Researcher: The target is the pentacotripeptide-repeat region of a PRORP domain-containing protein from Triticinae.

Target sequence: MIDLFNSMKSNGIEATCHVFNILIGAYAKCGVMDEAMLTFTEMRRQGVSPDVFTYATVIVSLCRTSRLANAIDKFDEMIAMGVQPNRPVYQSLIQGYCIIGDAVKAKELVSEMMNKVIPRPDIAFFTSIINSLCKERRVMDAQVIFDLVIM

Starting minibinder: MSRRNLTPEQRRILRRFSEFYFFNKDSGLTARELIREFAEEEGEDVDDIRRLVAAVLGDPVDIDDPEAYEKALKKAVDLFHEMELEEIMAAA

The two are predicted to dock like this:
Amino acid sequence: MIDLFNSMKSNGIEATCHVFNILIGAYAKCGVMDEAMLTFTEMRRQGVSPDVFTYATVIVSLCRTSRLANAIDKFDEMIAMGVQPNRPVYQSLIQGYCIIGDAVKAKELVSEMMNKVIPRPDIAFFTSIINSLCKERRVMDAQVIFDLVIM
Amino acid sequence: MSRRNLTPEQRRILRRFSEFYFFNKDSGLTARELIREFAEEEGEDVDDIRRLVAAVLGDPVDIDDPEAYEKALKKAVDLFHEMELEEIMAAA
Repeated sequence: MIDLFNSMKSNGIEATCHVFNILIGAYAKCGVMDEAMLTFTEMRRQGVSPDVFTYATVIVSLCRTSRLANAIDKFDEMIAMGVQPNRPVYQSLIQGYCIIGDAVKAKELVSEMMNKVIPRPDIAFFTSIINSLCKERRVMDAQVIFDLVIM
Repeated sequence: MSRRNLTPEQRRILRRFSEFYFFNKDSGLTARELIREFAEEEGEDVDDIRRLVAAVLGDPVDIDDPEAYEKALKKAVDLFHEMELEEIMAAA
């Protein structure tokens, strides 16, 4: 990693937010989240500010690899840095909380997402969540999410 | 893919599509639906996106065969990602 950045600098190429996003995305797609997180740390160490796509890539990938606690830590950092979460971030965390059975946190995030004036919820996503909860016999949890998003 | 003829604007659109694909590939949407949804959100023409996908592959895509279309879309996204990564590595 460091050798790559030194070589780029000697060739007159700056390590921009875009370059970091490509590298972090590559690690995330391979499921190598430790390296993705190290690259994120290096991005900040070099004074390159992560943008919404940087945070979303890491958070979504951490959720997909069952590292919800790490995803929550990055979400909190995202908020603290003044970067507004987008729809993929909220939906990944909502799904993560549903999977681990924390319906209270899932409902809180659904409410927050709807209050942030995100243009429209992804109906296919929430239909899938509601169906999964019903299949698990969690009808009351499904009803609350239905009322928040679809009604 | 050893050569790229993509304009900076075409690369920007493909980058955003690759991000959209990464976030939505497990949603149950077909390749046709993914392209339509992306085009609607970005204000792009569906045919323009389809042509960009074909340009990355270097071959026409059979949009009438759903399995072939899904495989082509995944391959195009993977190739574009590899192209961007290769550019970074070559500059190093």

Modeller: Every structure and outcome here is predicted; none is measured.

Researcher: The first variant gives the binder valine in place of Phe23 and glutamine in place of Glu40. The starting design has no reliable pose to show what either touches. Is this a stronger or weaker candidate?

Modeller: Stronger, by prediction, so it becomes the incumbent. Val23 nestles against the target's Ala56, Val60 and Pro88, while Gln40 makes no lasting contact. A compact hydrophobe plausibly suits that patch, though neither change is isolated.

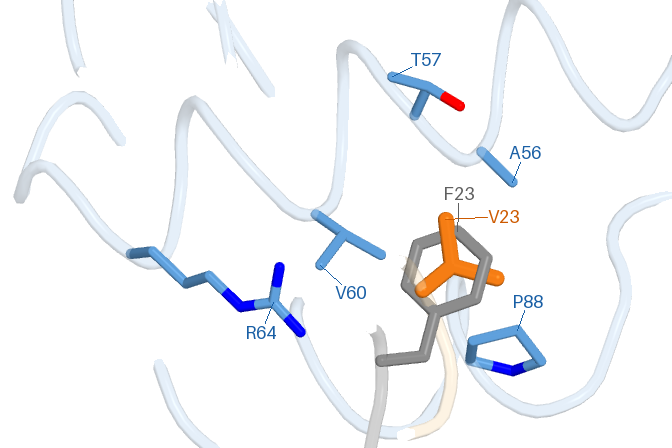
Valine in place of Phe23 near the target's Ala56, Val60 and Pro88, with the old side chain gray, the new orange and target residues blue. Throughout, dashed lines are the polar contacts of just the one model drawn; the text counts only contacts that most of the models share.

Researcher: Next come phenylalanine in place of Lys25, which lies against the target's Arg64, and lysine in place of Glu84, which hydrogen-bonds to its His18 and touches Ile22. Does the binder attach better?

Modeller: No, far less well in the model, with no credible pose. Losing the glutamate's hydrogen bond may be responsible, but either change could contribute.

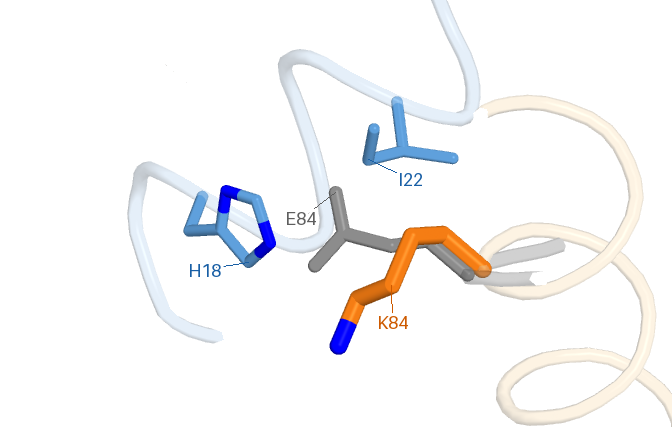
Lysine in place of Glu84, beside the target's His18 and Ile22.

Researcher: Take aspartate in place of Val23, on that hydrophobic patch, with arginine in place of Ser27, which grazes the target around Asp122. Is that worth pursuing?

Modeller: No, predicted binding is far worse, and the pose becomes uncertain. Burying a charge among nonpolar side chains is probably costly, although the arginine may share the blame.

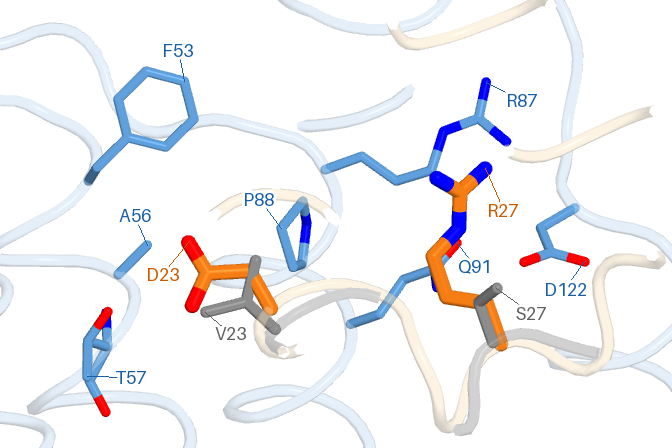
Aspartate in place of Val23 and arginine in place of Ser27, overlaid on the earlier pose near the target's Ala56, Arg87, Pro88 and Asp122.

Researcher: How about methionine in place of Val23, on the same patch, with serine in place of Arg16, which has no stable contact? Stronger or weaker?

Modeller: Neither; the predictions look about equivalent, so the incumbent stays. Met23 touches only the target's Pro88, and Ser16 holds nothing. Binder Asn24 gains a hydrogen bond to the target's Arg87, while Glu37 loses its salt bridge there and Phe22 and Lys25 lose contacts with Arg64. A flexible hydrophobe seems tolerable, with some rearrangement.

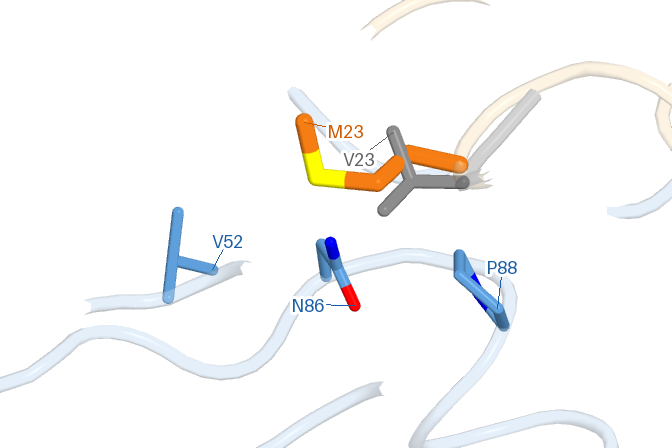
Methionine in place of Val23 near the target's Val52, Asn86 and Pro88, with the old binder overlaid on the new pose.

Researcher: With glutamine in place of Glu19, which rests on the target's Phe53, does it attach better?

Modeller: Yes, it is predicted to, and this becomes the incumbent. Gln19 still rests on Phe53, so the contacts don't explain the gain. Perhaps a neutral amide is easier to shield from water beside an aromatic ring.

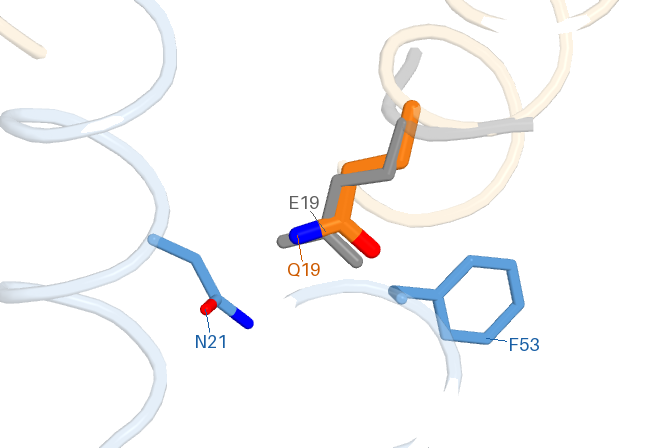
Glutamine in place of Glu19, near the target's Asn21 and Phe53.

Researcher: Is it worth pursuing methionine in place of Arg16, still without a stable partner, plus tryptophan in place of Leu85, which contacts the target's Ile22?

Modeller: No, modelled binding is far worse, and no dependable pose emerges. Since position 16 has already tolerated serine, I suspect the bulky tryptophan crowds the target's helix.

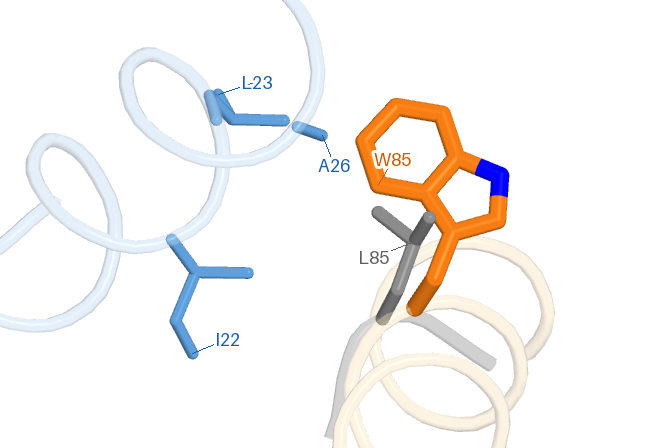
Tryptophan in place of Leu85, by the target's Ile22, Leu23 and Ala26.

Researcher: Consider glycine in place of that unengaged Arg16 and arginine in place of Lys25, next to the target's Arg64. Stronger or weaker?

Modeller: About equivalent in the predictions, and neither change is kept. Gly16 makes no firm contact, and Arg25 still puts a positive charge against Arg64, so the interface chemistry hardly differs.

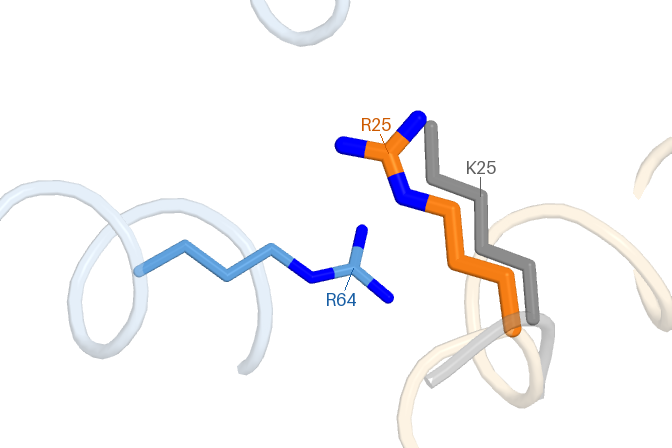
Arginine in place of Lys25, beside the target's Arg64.

Researcher: Now leucine in place of Val23, on its hydrophobic patch, and asparagine in place of Ile88, which meets the target's Val19 and Ile22. Does attachment improve?

Modeller: No, it is predicted to be far weaker, without a trustworthy pose. Asparagine probably suits those nonpolar neighbours poorly. Leucine might also fit badly, though methionine's tolerance argues against size alone.

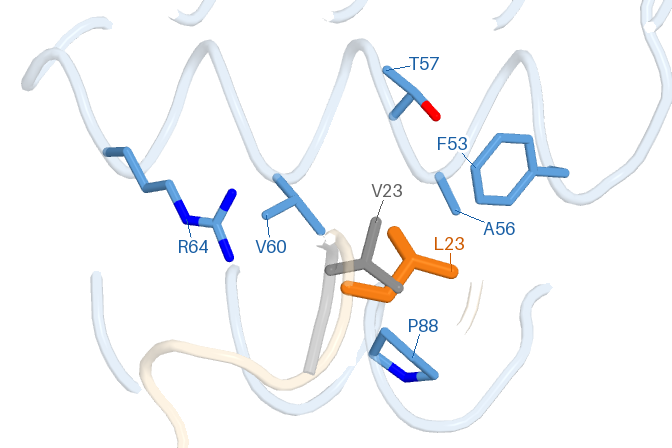
Leucine in place of Val23, near the target's Ala56, Val60 and Pro88.

Researcher: What about leucine in place of Arg15, which lies against the target's His18 and hydrogen-bonds to it, with isoleucine in place of Leu29, which brushes its Asp122? Worth pursuing?

Modeller: Yes, predicted binding is far better, making this the incumbent. Leu15 covers the target's His18, Asn21 and Ile22, while Ile29 has no persistent contact. Binder Phe22 also reaches the target's Ser61, and Leu85 its Ala26. Broader packing likely outweighs the lost hydrogen bond, though the two changes aren't separated.

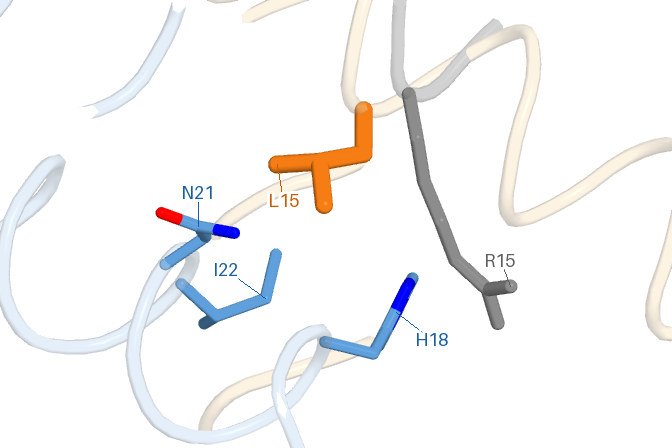
Leucine in place of Arg15, with the target's His18, Asn21 and Ile22.

Researcher: Suppose we have phenylalanine in place of Leu15, on those same target residues, and lysine in place of Arg12, which skims His18. Stronger or weaker?

Modeller: Far weaker, the model suggests. Phe15 keeps leucine's partners and Lys12 has no steady one, but the new contacts made by binder Phe22 and Leu85 disappear. The larger ring may stop the binder seating closely.

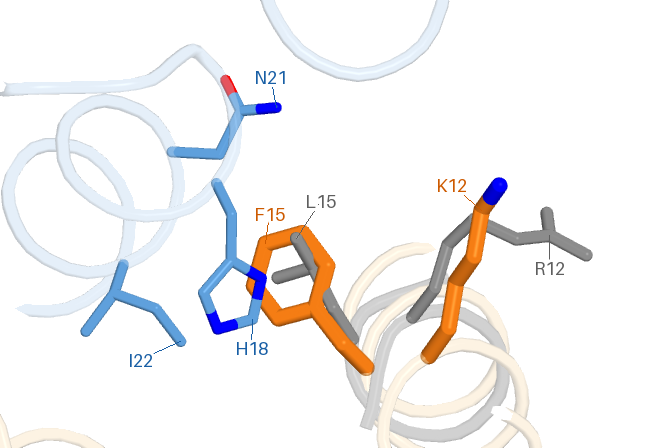
Phenylalanine in place of Leu15 and lysine in place of Arg12, near the target's His18, Asn21 and Ile22.

Researcher: With lysine in place of Ser27, which only just reaches the target's Asp122, does it attach better?

Modeller: No, less well by prediction. Lys27 forms a salt bridge with Asp122 but also approaches the target's Arg87. That repulsion may outweigh the attraction.

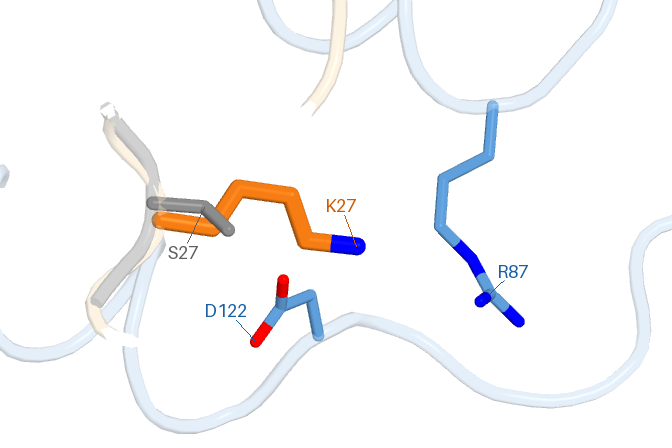
Lysine in place of Ser27, with the target's Arg87 and Asp122.

Researcher: Is it worth combining phenylalanine in place of Leu15 with lysine in place of Glu84? Both current residues touch the target's His18 and Ile22.

Modeller: No, computed binding is far worse, and the pose is unresolved. Each change has now appeared in two poor variants, though never alone. Together they probably disturb both packing and hydrogen bonding around His18.

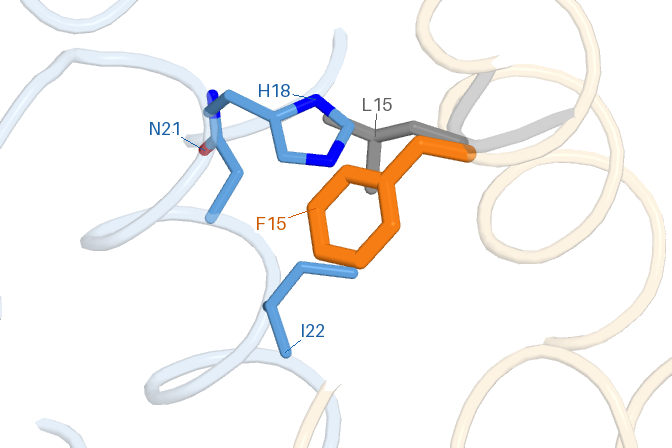
Phenylalanine in place of Leu15, overlaid on the earlier pose by the target's His18, Asn21 and Ile22.

Researcher: Next, tyrosine in place of Glu84, the His18 partner, and lysine in place of Phe22. That phenylalanine sits against the target's Ala28, Lys29, Thr57 and Ser61, its backbone hydrogen-bonded to Arg64. Stronger or weaker?

Modeller: Predicted to be far weaker, with no convincing pose. Lysine would trade a well-packed ring for a positive charge near the target's Lys29 and Arg64, and tyrosine removes the carboxylate beside His18. Either could be damaging.

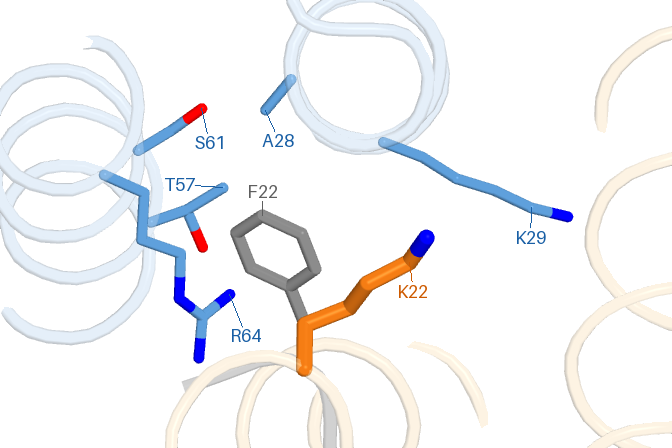
Lysine in place of Phe22, overlaid on the earlier pose among the target's Ala28, Lys29, Thr57, Ser61 and Arg64.

Researcher: With asparagine in place of Leu85, which leans on the target's Ile22 and Ala26, does attachment improve?

Modeller: No, the prediction is far worse. Asn85 scarcely reaches Ile22, and binder His81 loses the target's Gly25, though Phe20 picks up its Phe53. This single change suggests the site needs hydrophobic packing.

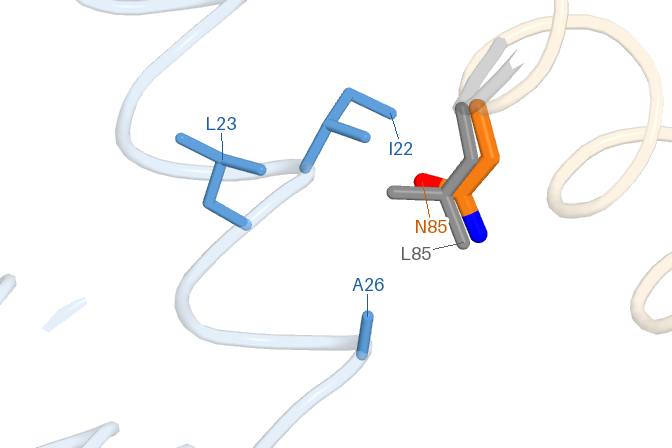
Asparagine in place of Leu85, near the target's Ile22, Leu23 and Ala26.

Researcher: Is it worth pursuing tyrosine in place of Phe22, in its site between the target's Ala28 and Ser61, with phenylalanine in place of Lys25, near its Arg64?

Modeller: No, modelled binding is worse. Tyr22 keeps the old contacts and adds hydrogen bonds to the target's Ser61 and the backbone of its Ala28, while Phe25 lies against Arg64. The contacts don't explain the decline, though burying a hydroxyl may carry a cost. A pose survives with Phe25 here, hinting that Lys84 was the greater problem in their earlier pairing.

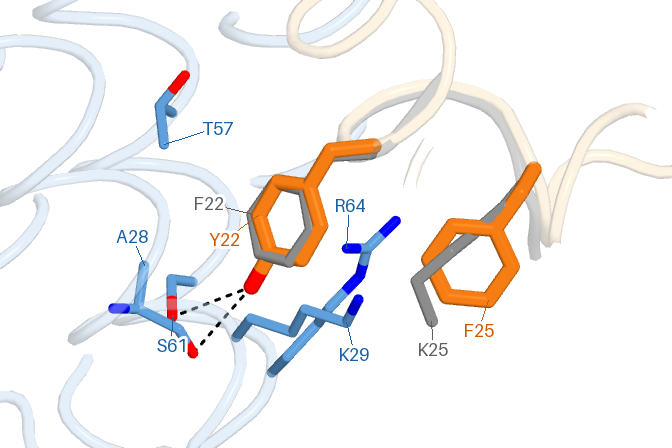
Tyrosine in place of Phe22 and phenylalanine in place of Lys25, with the target's Ala28, Lys29, Thr57, Ser61 and Arg64.

Researcher: Which design is best overall?

Modeller: The incumbent, carrying Leu15, Gln19, Val23, Ile29 and Gln40. It has a confident modelled interface and far better predicted binding than the start.

Final sequence: MSRRNLTPEQRRILLRFSQFYFVNKDSGITARELIREFAQEEGEDVDDIRRLVAAVLGDPVDIDDPEAYEKALKKAVDLFHEMELEEIMAAA

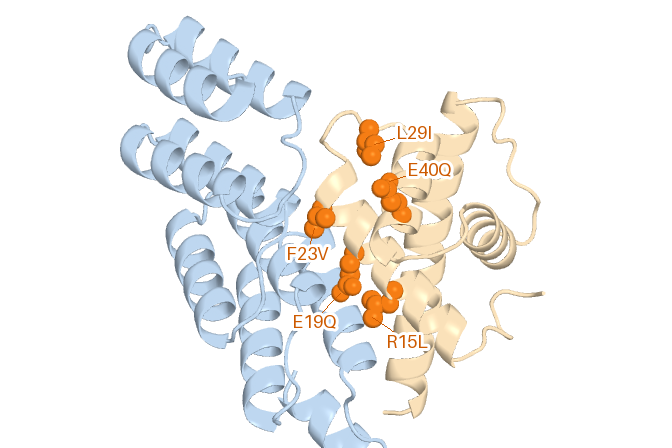
The final complex, with the target pale blue, the binder pale orange and side chains differing from the start as orange spheres.

Researcher: What does this target want from a binder?

Modeller: The predictions favor close, largely hydrophobic packing from two binder helices. On the first, they favor leucine at 15 against the target's His18, Asn21 and Ile22, neutral glutamine at 19 on its Phe53, phenylalanine at 22 between its Ala28 and Ser61, and compact valine at 23 against its Ala56, Val60 and Pro88.

On the fourth, they favor Glu84 hydrogen-bonding to the target's His18, with aliphatic Leu85 and Ile88 packed around its Ile22. Binder Arg16, Asp26 and Asp78 add salt bridges to the target's Asp51, Arg64 and Lys29 respectively, although position 16 was forgiving in earlier designs.

The predictions disfavor asparagine at 85 and lysine at 27. Judging from paired changes, they also argue against large rings at 15 or 85, charges at 22 or 23, a polar residue at 88, and replacing Glu84. An extra hydrogen bond or salt bridge does not by itself improve predicted binding.